User: How does this starting nanobody sit on its target, a bacterial HicA family toxin from a type II toxin-antitoxin system?

Target: MSALRKLYERIKNNPNQVRFDELRKLLLRAGFKERQPGKGSSHYTYVKGGKLVTVPKHSKPVKAAYVKQVIKALEGELPDE

Starting design: QVQLQESGGGLVQAGGSLRLSCAKSGRTSGTIAVGWFRQAPGKEREFVAAILWSDGYTNYADSVKGRFTILRDKGMNTAYLQMNSLEPEDTAVYYCAAIVLDPARATYKTFWGQGTQVTVSS

Folding the sequences together gives this model.
């Protein structure tokens, strides 16, 4: 199991103490394109095909509701091995 | 909360063009993206195109790249889908969807329009 797959599984199993940089790493490595926040927002948006997620950078840790949405979006998007 | 109204559907011959509109009303602040999905009879709903509301970044399904263009007008709170070189396989109900952030609940929601029929005859 790759280090990236291990990170994904750890976060999936425990979404409460996740940092923005950990989610960003997963999303970028899965091929999502990062878009900067709009004016007046702290939320970075990640898109790939028909999938979209948004994650606040200033939340430490990232609230579990956002983490769970990222984990769902990454289903089927990570290399198997 | 957010209401979406599609318009512009109809009957068109293969090779023709249509422009769909999706007007957003209600509480529209916090809109992250607007997109179009379609569903043909007996098939699952499939992604067509999306546009990010803040910077205009676009994303398309492979089946429509080069033929469809998604646009937005932030001042009118409206997204458009320009559909060119239409084929019979494009026949479907087209649904507008808006993704709206609710930071107070640490969540976002998708709102759907009622759909508009596009029929492409050969």
């Amino acid at each position: 199991m790759s280090a990236l797959r291990k990170l994904y599984e750890r976060i999936k199993n425990n979404p409460n103490q996740v940092r923005f940089d950990e989610l960003r790493k997963l999303l970028l490595r899965a091929g999502f394109k990062e878009r900067q926040p709009g004016k007046g927002s702290s939320h970075y948006t990640y898109v790939k095909g028909g999938k979209l997620v948004t994650v606040p950078k200033h939340s430490k840790p990232v609230k579990a509701a956002y983490v769970k949405q990222v984990i769902k979006a990454l289903e089927g998007e990570l290399p198997d091995e | 909360q957010v209401q979406l109204q599609e318009s512009g559907g109809g009957l068109v011959q293969a090779g023709g063009s249509l422009r769909l509109s999706c007007a957003k009303s209600g509480r529209t602040s916090g809109t992250i993206a607007v997109g179009w999905f379609r569903q043909a009879p007996g098939k699952e709903r499939e992604f067509v195109a999306a546009i990010l509301w803040s910077d205009g970044y676009t994303n398309y399904a492979d089946s429509v790249k080069g033929r469809f263009t998604i646009l937005r007008d932030k001042g009118m709170n409206t997204a458009y889908l320009q559909m060119n070189s239409l084929e019979p396989e494009d026949t479907a109900v087209y649904y507008c969807a808006a993704i709206v952030l609710d930071p107070a609940r640490a969540t976002y929601k998708t709102f759907w329009g009622q759909g508009t029929q596009v029929t492409v005859s050969s």

Expert: Every structure and outcome here is computed, not measured. Numbering runs sequentially along each chain.

The binder's CDR2 lies against target Arg35, Thr45, Val47 and Gly49, with binder Asp55 forming a salt bridge to Arg35. CDR1 and CDR3 cover the target strand bearing Leu52 and Thr54, and CDR3 also reaches the helix at Tyr66 and Gln69.

User: What does I32Y/S54G/Y108F do to target engagement in the first trial?

Expert: Predicted engagement is far weaker, so the start remains the working design. No reliable pose emerges. Binder Ile32 in CDR1 ordinarily rests on target Leu52 and Thr54, where tyrosine may be too bulky. Phe108 lacks the hydroxyl of Tyr108, which hydrogen-bonds to target Gln69, while binder Ser54 has little contact to lose. No single mutation can be blamed.

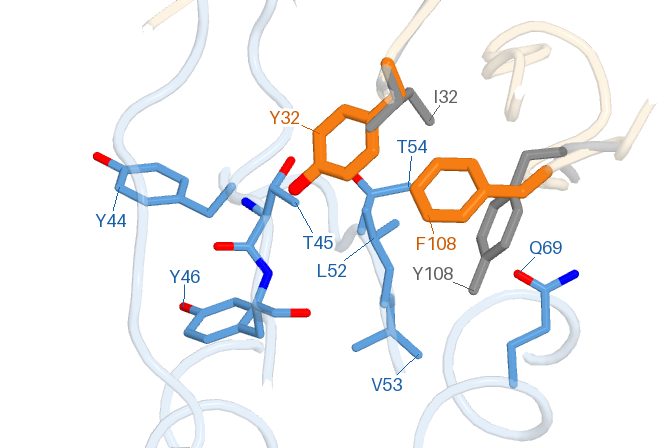
Y108F and I32Y overlaid on the earlier pose near target Leu52, Thr54 and Gln69, with old side chains gray, new ones orange and target residues blue. Here and below, any dashes link polar atoms that lie close in one sampled model; the description keeps to bonds found in a majority of the models.

User: Is binding stronger or weaker with L52W/N59S/L101F?

Expert: Much weaker, as predicted, and again without a trustworthy pose. Larger rings replace binder Leu52, against target Arg35 and Thr45, and Leu101, against target His43 and Tyr66. They may crowd the interface, or Ser59 may fall short of Asn59's hydrogen bond to the target Gly49 backbone.

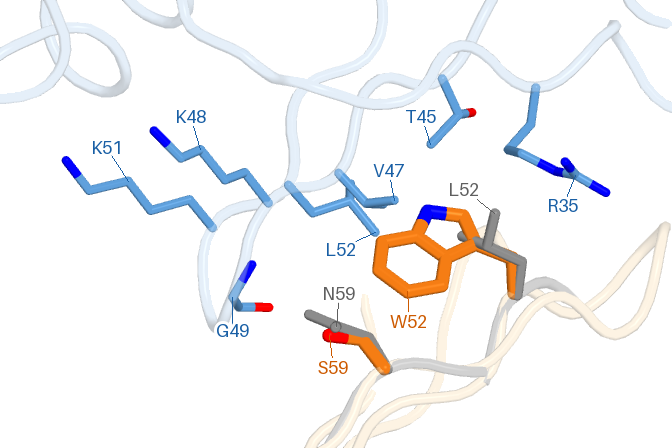
L52W and N59S overlaid on the earlier pose near target Arg35, Thr45 and Gly49.

User: What follows from Y108Q?

Expert: Improvement, in the prediction, making this the working design. The CDR3 tyrosine sits against target Thr54 and Gln69. Glutamine instead lies along target Leu52 and Val53, hydrogen-bonding to the backbone of Leu52 and Thr54, while its own backbone bonds to Gln69. A slimmer, flexible side chain may fit this strand better.

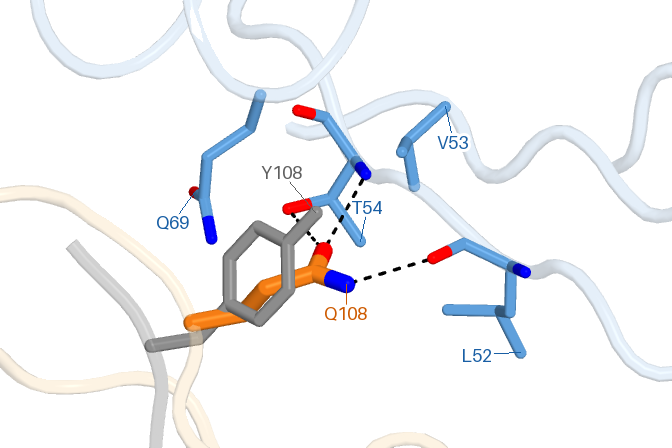
Y108Q beside target Leu52, Val53, Thr54 and Gln69.

User: My colleague thinks L52V/S54H/T107Q binds more poorly than the working design. Is that true?

Expert: No, it is predicted to bind more strongly, and all three mutations carry forward. In CDR2, Ser54 only grazes target Gly38, whereas the longer histidine lies on Pro37 and Gly38 and hydrogen-bonds to the Gln36 backbone. Binder Val52 draws back from target Arg35, Thr45 and Val47, and Gln107 stays peripheral. Binder Tyr57 also gains target Lys33. The histidine is a plausible cause, though it is not isolated.

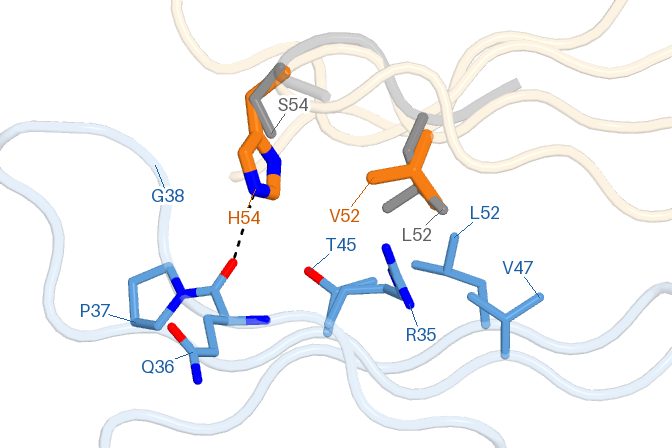
L52V and S54H beside target Arg35, Gln36, Pro37 and Gly38.

User: What does N59H do to the interaction?

Expert: Nothing notable in the model, so Asn59 stays. Histidine preserves this CDR2 position's contact with target Val47 and its hydrogen bond to the Gly49 backbone, suggesting that either polar side chain serves.

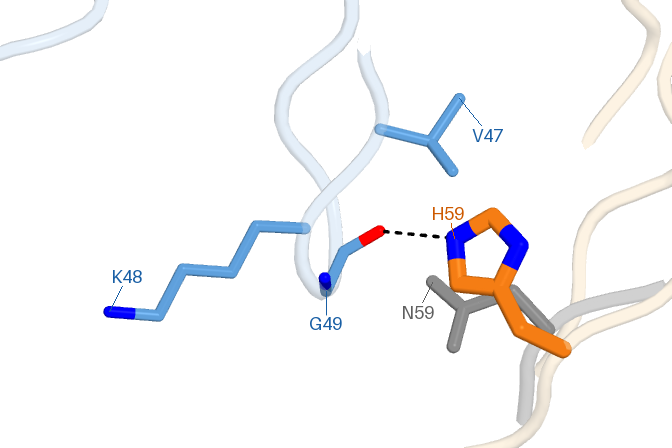
N59H beside target Val47, Lys48 and Gly49.

User: Is Y57S likely to reinforce the interaction?

Expert: No, it likely undermines it severely, and no dependable pose is found. Tyr57 in CDR2 lies against target Lys33 and Arg35. An aromatic ring can cover those long side chains, and serine is presumably too small.

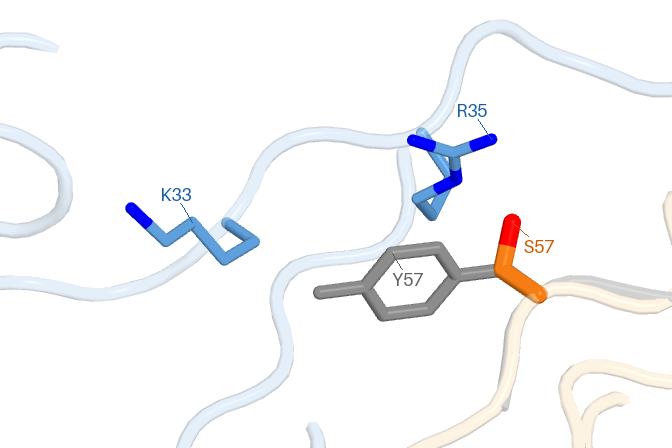
Y57S overlaid on the earlier pose near target Lys33 and Arg35.

User: Predict how I32G/L101P/P103Q affects engagement.

Expert: Probably far weaker engagement. Glycine gives up binder Ile32's packing on target Thr45, Leu52 and Thr54. Pro101 keeps target Thr54 but loses His43, which binder Gln103 now hydrogen-bonds. Binder Gln108 also loses its bonds to target Thr54 and Gln69. The losses apparently outweigh the new bond.

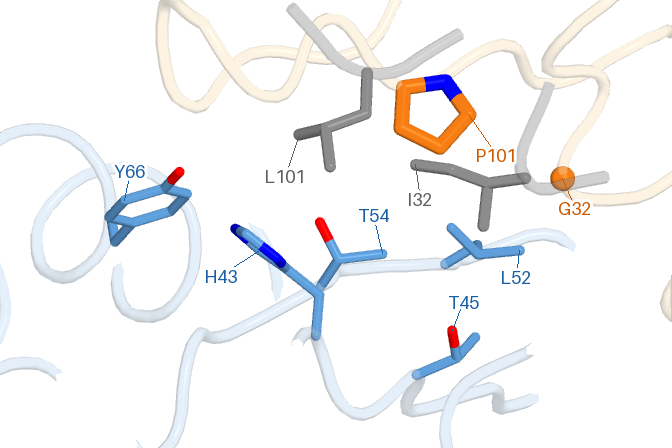
L101P and I32G beside target His43, Thr45, Leu52 and Thr54.

User: Stronger or weaker with N59H/L101E?

Expert: Far weaker in the model. The pose shifts, and Glu101 hardly meets target His43 and Thr54, where leucine packs. His59 keeps its bond to target Gly49 and is neutral alone, which points to the glutamate. A charge is probably costly to bury here.

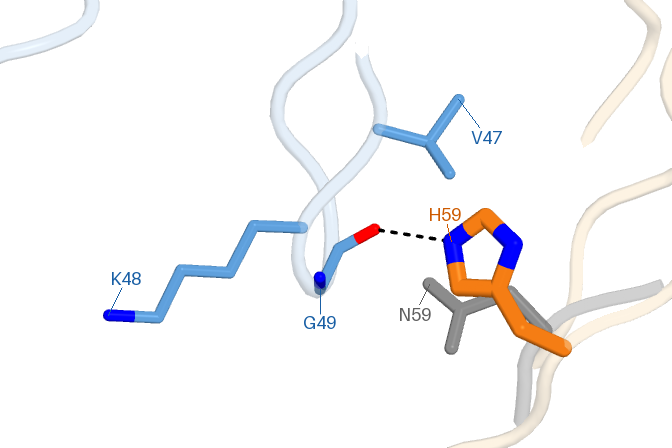
N59H beside target Val47, Lys48 and Gly49.

User: Sum up the effect of Y57I.

Expert: Decline, and a steep one, by prediction. Isoleucine still touches target Arg35 but loses Lys33, and binder Asn59 leaves target Val47. Together with the serine trial, this suggests that the position needs tyrosine's reach or flat ring, beyond mere hydrophobicity.

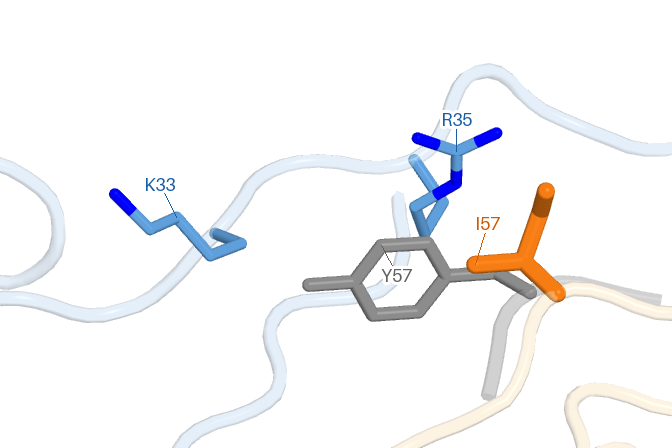
Y57I beside target Lys33 and Arg35.

User: My colleague expects poorer binding from H54S/D55G/Q108L. Do you agree?

Expert: Yes, predicted binding is far poorer, with no credible pose. The mutations remove the side chains that bond to the target's Gln36 backbone, Arg35 and Leu52 strand, respectively. Their individual costs cannot be separated here.

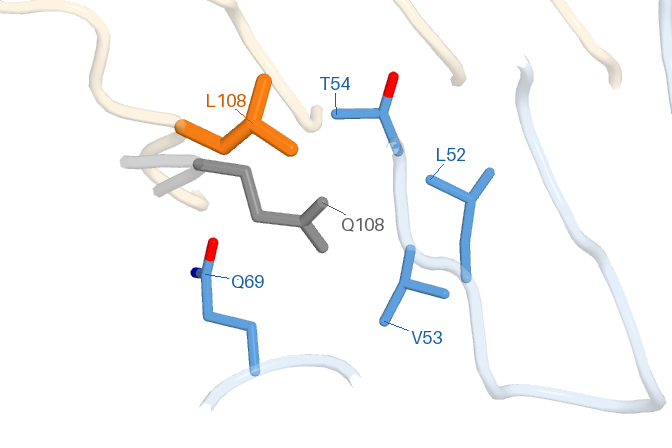
Q108L overlaid on the earlier pose near target Leu52, Val53, Thr54 and Gln69.

User: How does A33G/I99F change the interaction?

Expert: It is predicted to tighten it, giving a new working design. Phe99 in CDR3 packs on target Leu52 as isoleucine does, while position 33 in CDR1 only brushes it either way. Binder Val52 gains target Thr45, but other packing is lost, so contacts do not explain the gain. Perhaps the ring covers the leucine better, with glycine making room.

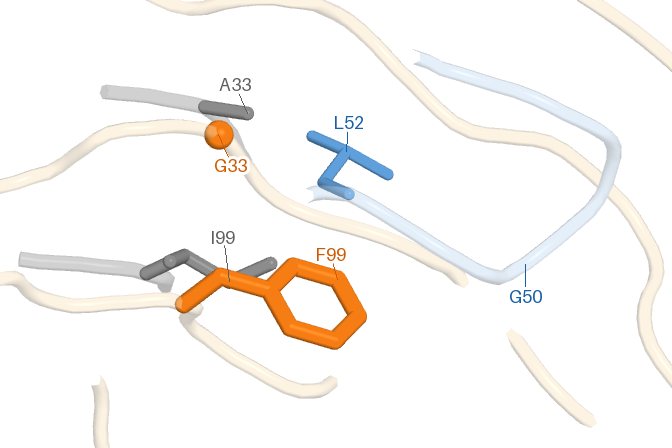
I99F and A33G beside target Gly50 and Leu52.

User: Is L101V likely to strengthen binding?

Expert: No, likely about unchanged, so Leu101 stays. Valine keeps target Thr54 while losing His43 and Tyr66. A smaller hydrophobic residue seems sufficient here, unlike the charged glutamate.

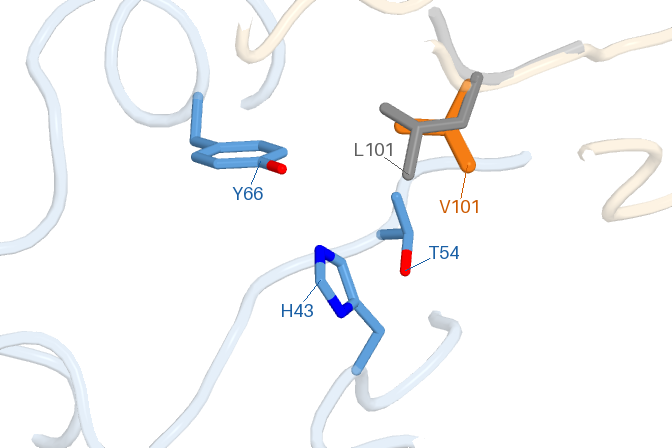
L101V beside target His43, Thr54 and Tyr66.

User: What do you expect for engagement with I32L/N59F/F99L?

Expert: Probably much weaker engagement. Both new leucines still pack on target Leu52. Phe59 touches target Val47 and Gly49 but cannot supply the hydrogen bond that asparagine and histidine make, and binder Tyr57 loses target Lys33. The missing bond may matter, but so may losing the ring at 99.

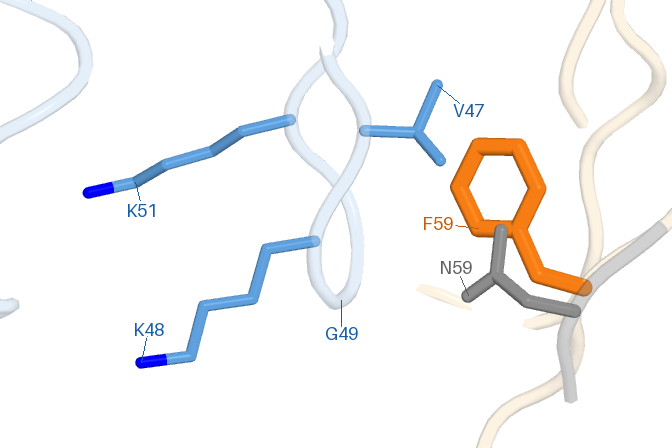
N59F beside target Val47, Gly49 and Lys51.

User: Which fits D55L/Y57P, stronger or weaker?

Expert: Weaker by a wide margin, as computed. Leu55 trades the salt bridge with target Arg35 for contact with Gly38, and Pro57 loses target Lys33. Binder His54 also lets go of the target's Gln36 loop, so proline may be distorting CDR2.

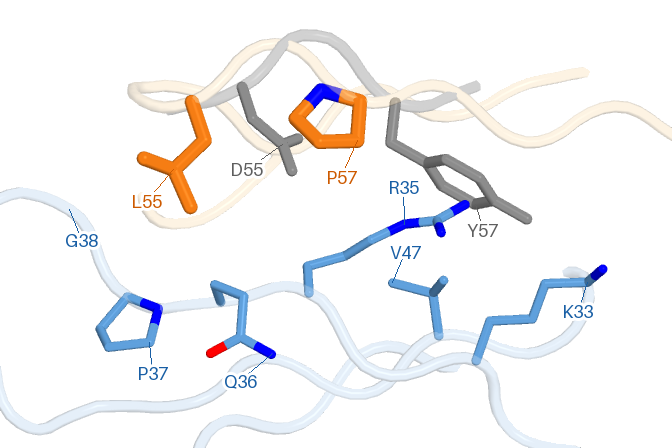
Y57P and D55L beside target Lys33, Arg35 and Gly38.

User: Briefly, what comes of D55S/Y57P/L101I?

Expert: A large predicted decline. The same CDR2 contacts disappear with a small polar residue at 55. Ile101 keeps target Thr54 and Tyr66 but loses His43. Since valine is tolerated there, the CDR2 mutations are the likelier cause.

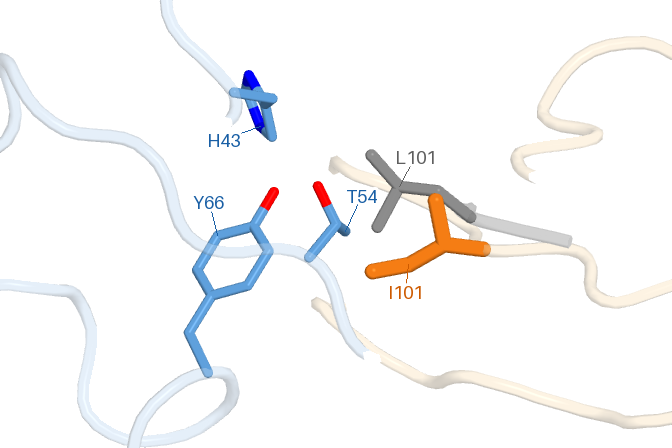
L101I beside target His43, Thr54 and Tyr66.

User: Does A106G bind more poorly, as my colleague suspects?

Expert: No, predicted binding is comparable, and Ala106 is kept. This CDR3 methyl group rests on target Tyr66, while glycine only skims the helix, so that contact seems to add little.

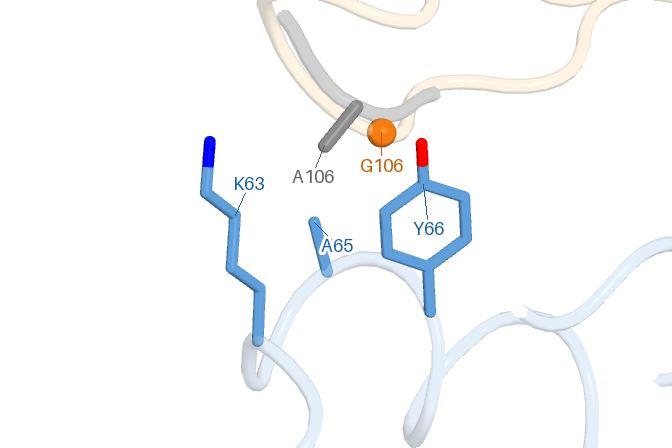
A106G beside target Lys63, Ala65 and Tyr66.

User: What happens to the interaction with I32L/V52L/H54S?

Expert: It loosens in the prediction. Leu32 keeps isoleucine's partners, and binder Leu52 extends to target Val47 and Leu52. However, Ser54 loses the hydrogen bond to target Gln36 and most contact with Gly38. This supports a role for His54 without isolating it.

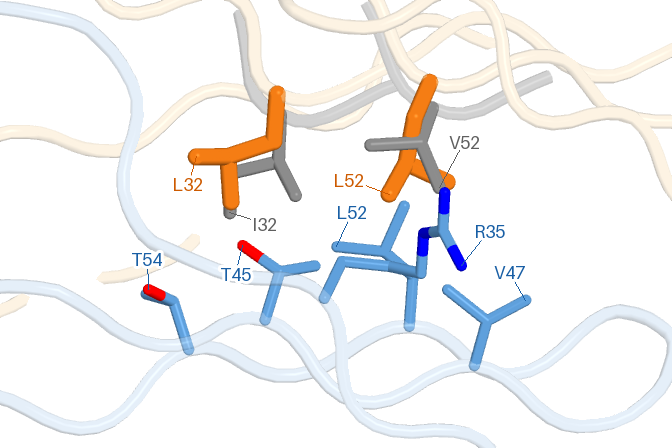
V52L and I32L beside target Arg35, Thr45, Val47, Leu52 and Thr54.

User: Would Q108L reinforce the interaction?

Expert: No, it likely stays as it is, and Gln108 remains. Leucine gives up the hydrogen bond to the target Leu52 backbone but packs on Leu52 and Val53, and its backbone bonds to Gln69. Packing can apparently replace the polar contact, so the earlier H54S/D55G/Q108L decline more likely stems from CDR2.

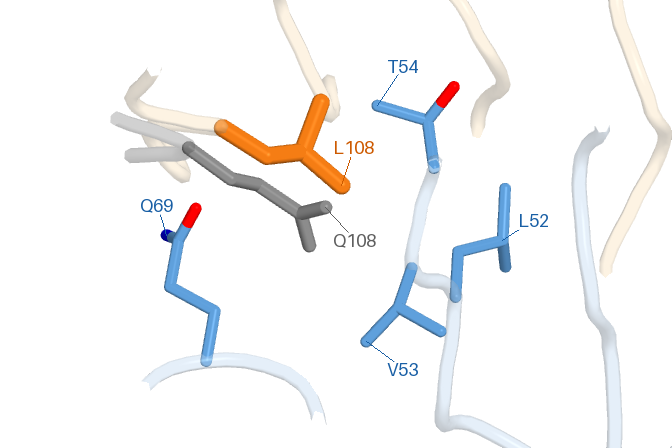
Q108L beside target Leu52, Val53, Thr54 and Gln69.

User: Which design comes out best overall?

Expert: The one carrying A33G/L52V/S54H/I99F/T107Q/Y108Q. It is predicted to bind far better than the start, with a confidently modelled interface.

Final design: QVQLQESGGGLVQAGGSLRLSCAKSGRTSGTIGVGWFRQAPGKEREFVAAIVWHDGYTNYADSVKGRFTILRDKGMNTAYLQMNSLEPEDTAVYYCAAFVLDPARAQQKTFWGQGTQVTVSS

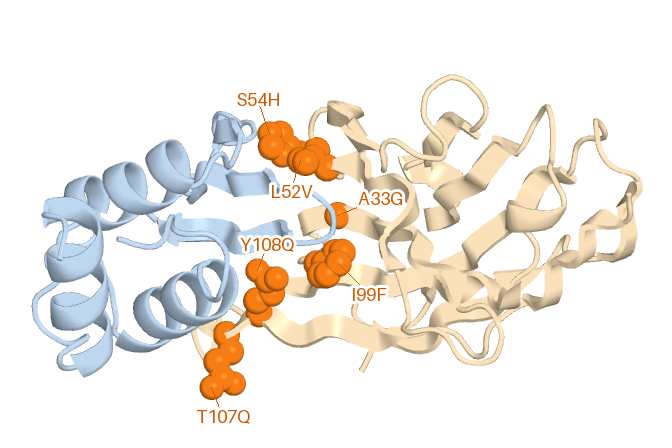
The final complex, with the target pale blue, the binder pale orange and side chains that differ from the start as orange spheres.

User: What does this target want from a binder?

Expert: The predictions favor a CDR2 with Tyr57 across target Lys33 and Arg35, Asp55 paired with Arg35, His54 reaching the Gln36 backbone, and asparagine or histidine at 59 bonding to Gly49. Tyr57 has the clearest evidence, since mutations at 54 and 55 only appear in combinations.

They also favor hydrophobic cover for target Leu52 and Thr54, from binder Ile32, Phe99 (alongside Gly33) and leucine or valine at 101. Binder position 108 appears to suit glutamine or leucine better than tyrosine, and 106 tolerates glycine.

The predictions argue against shrinking Tyr57 or putting a negative charge at 101. Less certainly, they disfavor removing Asp55, losing the hydrogen bond at 59, and placing glycine at 32 or bulky rings at 32, 52 or 101.